Nanobody binding to a bacterial DUF2283 domain-containing protein

The nanobody covers a surface of β-strands and connecting loops on a bacterial DUF2283 domain-containing protein, where exposed hydrophobic side chains lie among acidic and basic ones. All structures and outcomes here are computed, so every change in binding is a prediction rather than a measurement.

Target sequence: MNISYDKQADAMYIRFQEDKVEKTIKIQEGIIIDINSNGNLLGIELLDVSLKMPLESLSHIGFDFPIEKHKTLTSA

Starting nanobody (VHH, 122 residues): QVQLQESGGGSVQAGGSLTLSCAASGYSISNYNMGWFRQAPGKENEGVAAIRRSDGKTTYADSVKGRFTISRDNAKDTVYLRMNSLKPEDTAIYYCASGRMYGLKPGSYDYWGQGTQVTVSS

Co-folded model of the target and the binder:
Amino acid sequence: MNISYDKQADAMYIRFQEDKVEKTIKIQEGIIIDINSNGNLLGIELLDVSLKMPLESLSHIGFDFPIEKHKTLTSA
Amino acid sequence: QVQLQESGGGSVQAGGSLTLSCAASGYSISNYNMGWFRQAPGKENEGVAAIRRSDGKTTYADSVKGRFTISRDNAKDTVYLRMNSLKPEDTAIYYCASGRMYGLKPGSYDYWGQGTQVTVSS
């Protein structure tokens, strides 16, 4: 999982996996979900981010994950 | 397979104009943000212009704002960069890119063209 922010464009992307985008779904203005041909989530694009949240909230990311079950995020 | 191919580069006198084209194949650009980048000799890759997939809103580098215009034709899977009032400092290899993240950062983009040379002489 990769999270990127472009200050000049004021856009963020949360990237879960790499594939060709088959479908984009607009949940609301400035929130877009990318879906591949199998219906799997590729990522989430956030536009006009500074209008949606304080940019200071981007300075810290918490990751909470069960330790005993953790192998990789892609393991089945 | 997914490809981007730039065309329209060349040599021009300062103050002149050029229009670059970028044809996509193997996918539809309607699902992607599109951008133009450039790399001059001895410099890093620089975002020039980007156009949002959702509504066509544009962003430009300050160095080209008011002189360059990005546009897209989703029916032709083609993106354009109209460059006016060209300066010698605009001399670079220009790259087309498509990506899921809107922006002027090279890392926002998933697919890249091979580039086209633009040379502006004084």
């Amino acid at each position: 999982m990769n999270i990127s922010y472009d200050k000049q464009a004021d856009a963020m992307y949360i990237r879960f996996q790499e594939d060709k985008v088959e479908k984009t779904i607009k949940i609301q203005e400035g929130i877009i979900i990318d879906i591949n041909s199998n219906g799997n989530l590729l990522g989430i694009e956030l536009l006009d981010v500074s209008l949606k949240m304080p940019l200071e909230s981007l300075s810290h990311i918490g990751f909470d994950f069960p330790i005993e079950k953790h192998k990789t995020l892609t393991s089945a | 397979q997914v490809q981007l191919q730039e065309s329209g580069g060349g040599s021009v006198q300062a103050g002149g104009s050029l229009t670059l084209s970028c044809a996509a194949s193997g996918y539809s650009i309607s699902n992607y943000n599109m951008g133009w980048f450039r790399q001059a000799p001895g410099k890093e890759n620089e975002g020039v212009a980007a156009i949002r997939r959702s509504d066509g809103k544009t962003t430009y580098a300050d160095s080209v704002k008011g002189r360059f215009t990005i546009s897209r034709d989703n029916a032709k899977d083609t993106v354009y960069l109209r460059m006016n009032s060209l300066k010698p400092e605009d001399t670079a290899i220009y790259y087309c890119a498509s990506g899921r993240m809107y922006g002027l950062k090279p890392g926002s983009y998933d697919y890249w063209g091979q580039g086209t040379q633009v040379t502006v002489s004084s």

Residues are numbered sequentially along each chain, not by an antibody scheme. At the start, binder CDR1 lies against target K20, V21 and T24, and CDR2 reaches the acidic target residues D34, E45 and D48. CDR3 crosses the strands around target Y13 and the loop near target D6. Each mutant is made from the current lead, the best design so far, and compared with it.

Mutant 1. The D110E variant is predicted to bind on par with the current lead. In CDR3, binder D110 forms a salt bridge with target R15 while sitting near the like-charged target E18. Glutamate keeps both the attraction and the repulsion, so its extra length seems to change little. The swap is not kept.

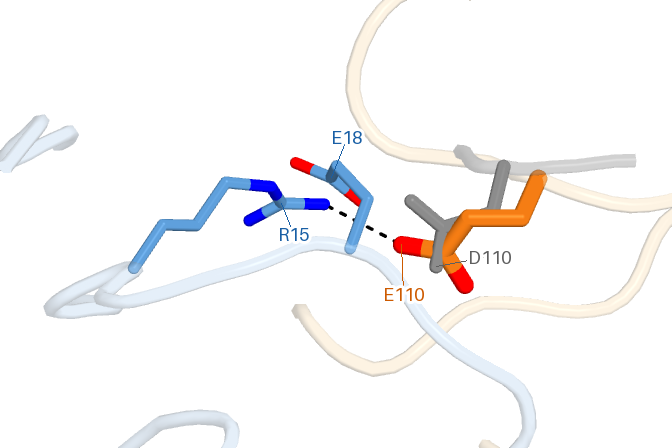
Binder D110E beside target R15 and E18, with the old side chain in gray, the new one in orange and target residues in blue. The close-ups each come from a single predicted structure, whose polar contacts are dashed; some don't hold up in repeat predictions, and the text doesn't count them.

Mutant 2. With L104R, predicted binding improves over the current lead. Binder L104 in CDR3 rests against target Q8 and hydrogen-bonds through its backbone to target D6. Arginine only grazes these residues, and binder Y102 loses its packing against target L47. The contacts do not explain the gain, although a positive charge may suit the neighbourhood of D6. L104R is carried forward.

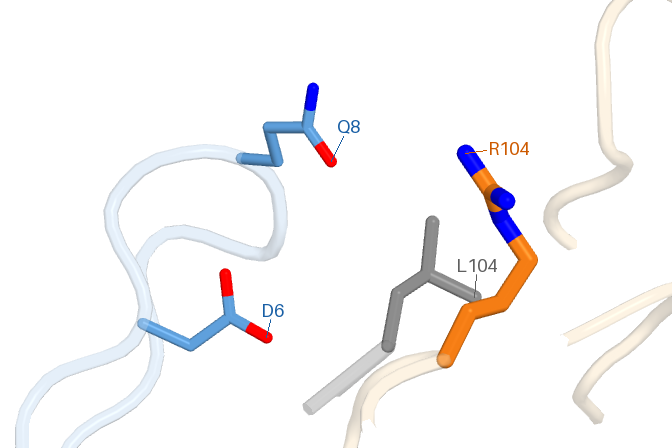
Binder L104R with target D6 and Q8.

Mutant 3. The binder bearing R53K and R100L is predicted to fall far short of the current lead. Binder R53 in CDR2 forms salt bridges with target D34 and E45. Binder R100 in CDR3 lies against target Y13, V21 and D34, hydrogen-bonds to Y13 and the Q17 backbone, and pairs with E18. The mutant cannot be placed reliably on the target. Leucine cannot make those polar bonds and lysine has less reach than arginine, so either swap could contribute. Neither is kept.

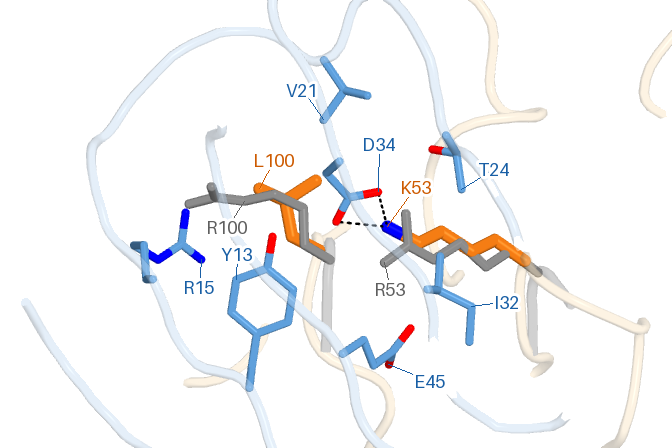
Binder R100L and R53K with target Y13, R15, V21, D34 and E45.

Mutant 4. If R100K and M101L are made, the binder is expected to bind the target better. Binder K100 still lies against target Y13, V21 and D34 and near the like-charged R15, but loses arginine's hydrogen bonds and its salt bridge to E18. Next along CDR3, methionine touches target S4, Y5, D6 and Y13, whereas leucine settles against S4, A11, M12 and Y13. Leucine may fit this largely nonpolar patch more snugly, but the gain belongs to the pair. Both swaps join the lead.

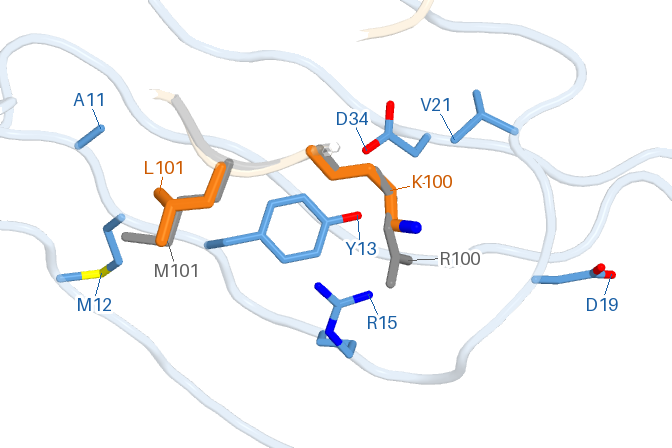
Binder R100K and M101L with target A11, M12, Y13, R15, V21 and D34.

Mutant 5. Together, N31Y, R53N, Y102R and K105R greatly weaken predicted binding. In the current lead, binder N31 in CDR1 hydrogen-bonds to target T24 and the E22 backbone, and R53 pairs with target D34 and E45. Binder Y102 rests on target A9 with a backbone hydrogen bond to E45, while binder K105 touches target D6. No dependable binding arrangement emerges. Removing the charge at 53 is a plausible cause, but no swap is isolated, and all are dropped.

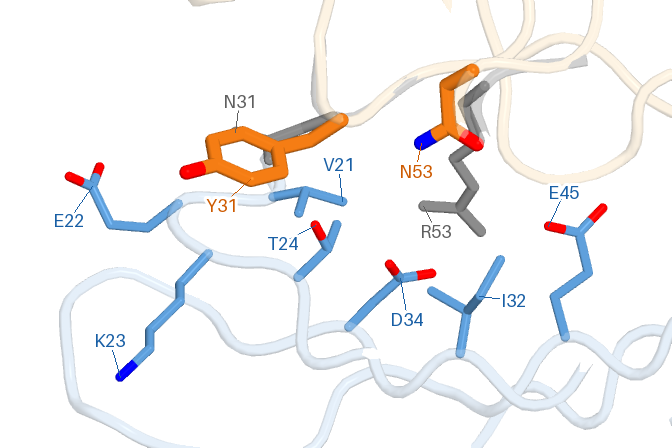
Binder N31Y and R53N laid onto the earlier design's pose, with target V21, E22, T24, D34 and E45.

Mutant 6. The variant with L101I and Y102Q is expected to bind far more weakly than the current lead. These CDR3 neighbours cover the target's A11–Y13 stretch and A9, respectively, and the mutant's position on the target is uncertain. Isoleucine branches closer to the backbone than leucine, and glutamine lacks tyrosine's flat ring, so either might spoil the packing. The lead is unchanged.

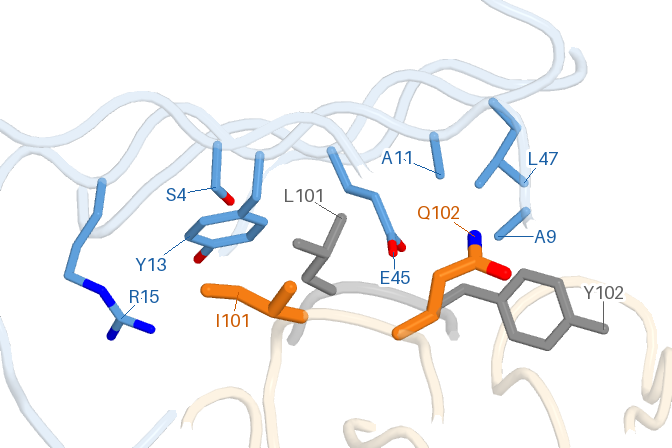
Binder Y102Q and L101I with target S4, A9, A11, Y13 and E45.

Mutant 7. With L101I and Y111M, predicted binding deteriorates sharply. Binder Y111 in CDR3 only brushes target D19 and K20, whereas L101 is well seated. Again there is no trustworthy model of the complex. The shared isoleucine casts suspicion on side-chain shape at 101, though Y111 could also be supporting its own loop. Both swaps are discarded.

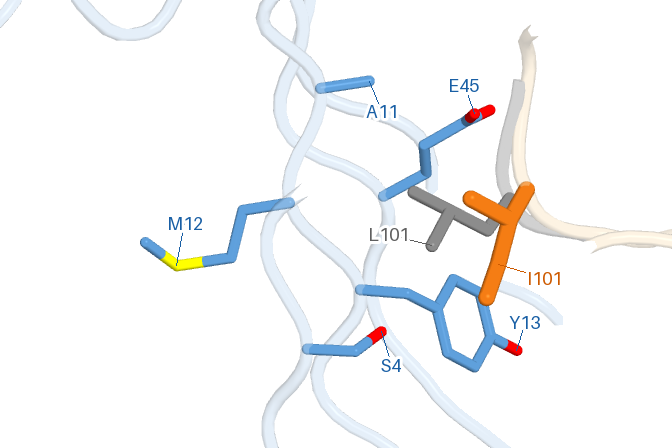
Binder L101I with target S4, A11, M12 and Y13.

Mutant 8. The binder bearing S54Q, K57R, T59S and S108G is predicted to outperform the current lead. In CDR2, binder S54 hardly reaches target K26, I32 and L47. Glutamine packs against these and E29, and hydrogen-bonds to E29 and the G30 backbone. Binder 57 goes from a glancing contact with target D48 to a salt bridge, and binder K105 gains one with target D6. Binder positions 59 (CDR2) and 108 (CDR3) make no lasting contact before or after. The longer reach at 54 and 57 is the likeliest explanation, though neither is tested alone. All four swaps are carried forward.

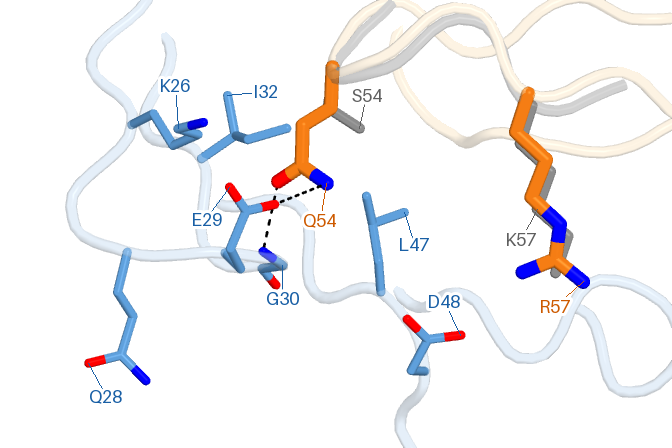
Binder S54Q and K57R with target K26, E29, G30, I32, L47 and D48.

Mutant 9. If N33T and K100F are made, the binder is expected to bind much worse. In CDR1, the shorter threonine loses binder N33's hydrogen bond to target E45. Phenylalanine at 100 packs against target Y13, R15 and V21, but gives up lysine's contact with D34 and its hydrogen bond to the D19 backbone. Binder V2 and Y27 also lose their packing against target K20, as does binder Y32 against V21. Nonpolar contact seemingly cannot make up for these losses, and the lead stays.

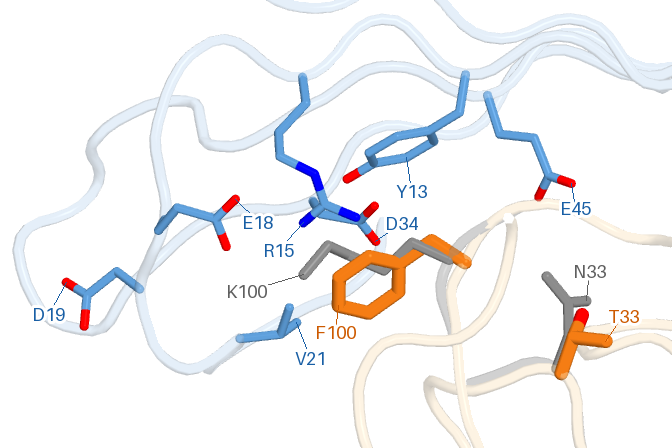
Binder K100F and N33T with target Y13, R15, D19, V21, D34 and E45.

Mutant 10. R53K alone weakens predicted binding. Lysine keeps the salt bridge to target D34 and touches T24, but loses E45. Binder N31 gains contacts at target K23 and T24, binder K100 trades D34 packing for a salt bridge to E18, and binder K105 loses its bridge to D6. Arginine's broad charged tip probably matters because it spans both acids. The loss is smaller than in mutant 3, suggesting that R100L adds harm there. R53 stays.

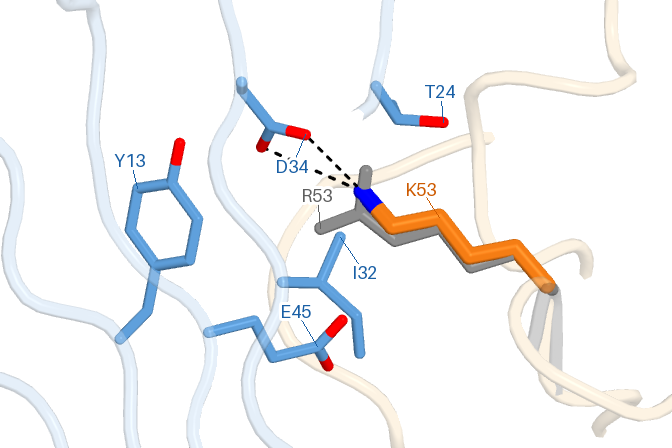
Binder R53K with target T24, D34 and E45.

Mutant 11. The variant with K100F, L101M, G103I and Y111E is predicted to bind far more weakly than the current lead. All four swaps are in CDR3, where K100 and L101 flank target Y13, G103 skims target D6 and A9, and Y111 skims D19 and K20. No convincing complex is modelled. Losing the charge at 100 may matter, as may crowding at the former glycine or placing an acid near D19. None of the swaps is kept.

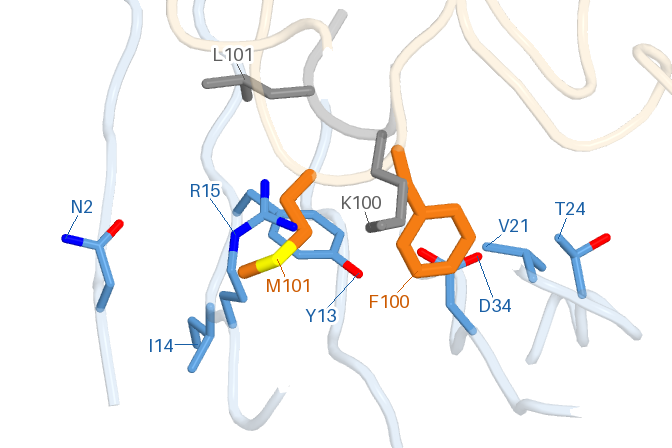
Binder K100F and L101M laid onto the earlier design's pose, with target Y13, R15, V21 and D34.

Mutant 12. With Y32L, predicted binding deteriorates severely. Binder Y32 in CDR1 packs against target V21 and hydrogen-bonds to its backbone. Leucine has neither ring nor hydroxyl, and this swap alone leaves the binder without a reliable placement. The tyrosine appears to anchor CDR1 and is retained.

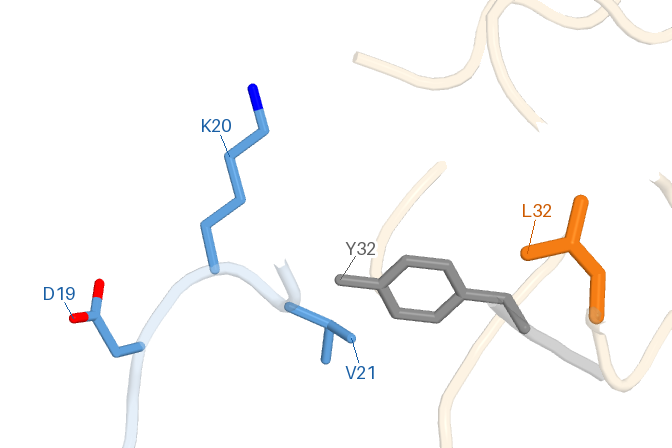
Binder Y32L with target D19, K20 and V21.

Mutant 13. The binder bearing G26H, N31G, L101T and D110E is predicted to underperform the current lead by a wide margin. In CDR1, binder G26 bonds through its backbone to target K20, and N31 bonds to target E22 and T24. Glycine at 31 removes the polar side chain, while threonine at 101 offers less nonpolar surface to target A11 and Y13. How the mutant would sit is unresolved. D110E, neutral in mutant 1, is the least likely cause. All four are dropped.

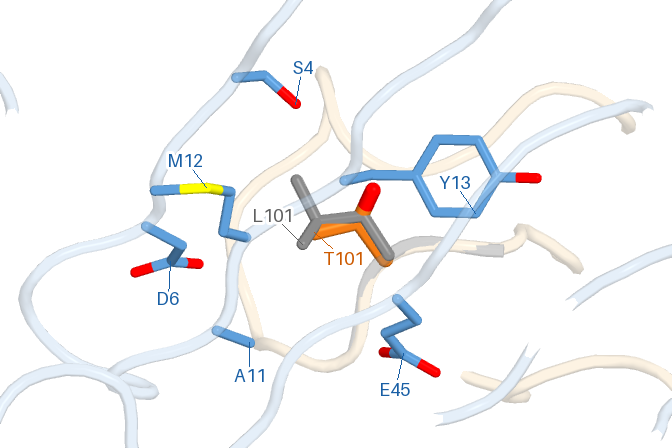
Binder L101T with target S4, A11, M12 and Y13.

Mutant 14. If Q54S, K100R, L101P and G107K are made, the binder is expected to bind worse. Serine at 54 loses the hydrogen bonds to target E29 and G30, and proline at 101 retains only the contact with Y13. Arginine at 100 pairs with target E18 and hydrogen-bonds to Y13 and the backbones of Q17 and L42. Binder 107 in CDR3 makes no lasting contact either way. The losses at 54 and 101 may outweigh arginine's added bonds. The lead is unchanged.

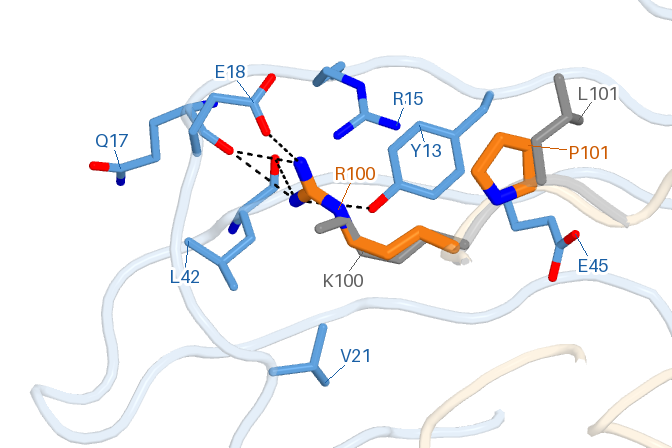
Binder K100R and L101P with target Y13, R15, Q17, E18, V21 and L42.

Mutant 15. Together, Y32R and L101I greatly weaken predicted binding. The swaps replace the binder's ring against target V21 and reshape its contact with target A11, M12 and Y13. No credible binding geometry results. This fits the earlier losses with Y32L and with mutants containing L101I, without separating the two effects. Neither swap is kept.

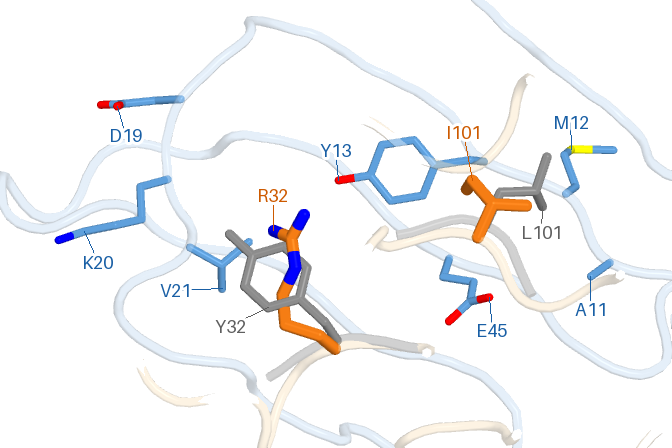
Binder L101I and Y32R laid onto the earlier design's pose, with target A11, M12, Y13 and V21.

Mutant 16. The R104G variant is predicted to bind more weakly than the current lead, in which binder R104 hydrogen-bonds to target Q8. Glycine instead makes a backbone hydrogen bond to target D6, as leucine does at the start. Binder Q54 loses its bond to target E29, and binder K105 its salt bridge to D6. Arginine thus ranks above both alternatives, perhaps through its charge and polar reach, and it stays.

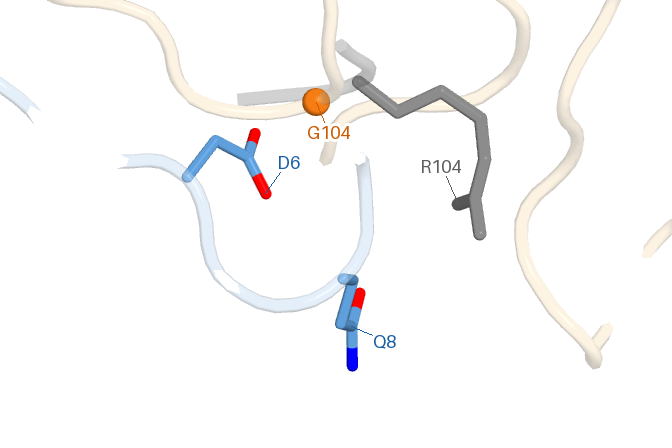
Binder R104G with target D6 and Q8.

Mutant 17. With N31Q, R53H, L101K and Y102N, predicted binding deteriorates steeply. The swaps lengthen the binder's amide beside target T24, remove the arginine spanning target D34 and E45, put a charge on the A11–Y13 patch and take the ring away from A9. The complex cannot be modelled with confidence, and no single cause can be assigned. All four are discarded.

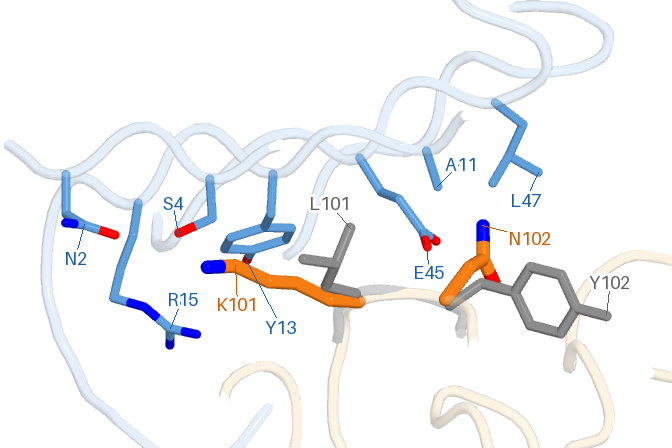
Binder L101K and Y102N laid onto the earlier design's pose, with target S4, A11, Y13 and E45.

The best design overall is mutant 8, which differs from the start by S54Q, K57R, T59S, R100K, M101L, L104R and S108G. Its interface is modelled with confidence, and it is predicted to bind far better than the starting nanobody.

Final sequence: QVQLQESGGGSVQAGGSLTLSCAASGYSISNYNMGWFRQAPGKENEGVAAIRRQDGRTSYADSVKGRFTISRDNAKDTVYLRMNSLKPEDTAIYYCASGKLYGRKPGGYDYWGQGTQVTVSS

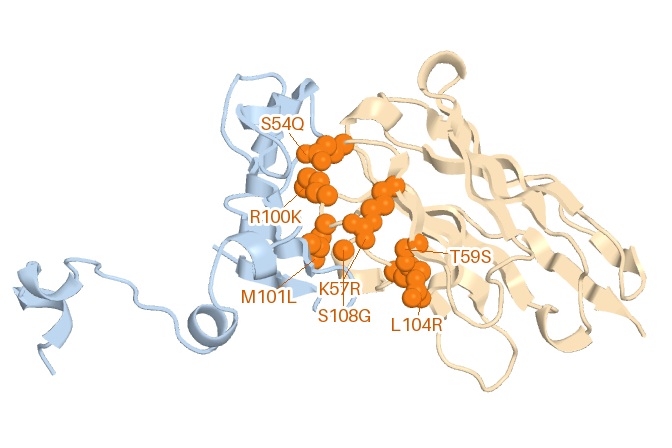
The final complex, with the target in pale blue, the binder in pale orange and side chains that differ from the start as orange spheres.

For this target, the predictions favor tyrosine at binder 32 against target V21, arginine at 53 spanning target D34 and E45, and arginine at 104 beside target D6 and Q8. Single swaps support each of these. Combined swaps point to leucine at binder 101 on the target's A11–Y13 patch and a long basic side chain at 100, with lysine in the best design. They also suggest glutamine at 54 reaching target E29 and G30, and arginine at 57 pairing with target D48. Either acid serves at binder 110 opposite target R15.

Binder N31, N33 and Y102 are best left in place, although none is tested alone. The predictions argue against removing the ring at 32 or replacing arginine at 53, even with lysine. More tentatively, they argue against nonpolar residues at 100 and against β-branched, charged or proline residues at 101.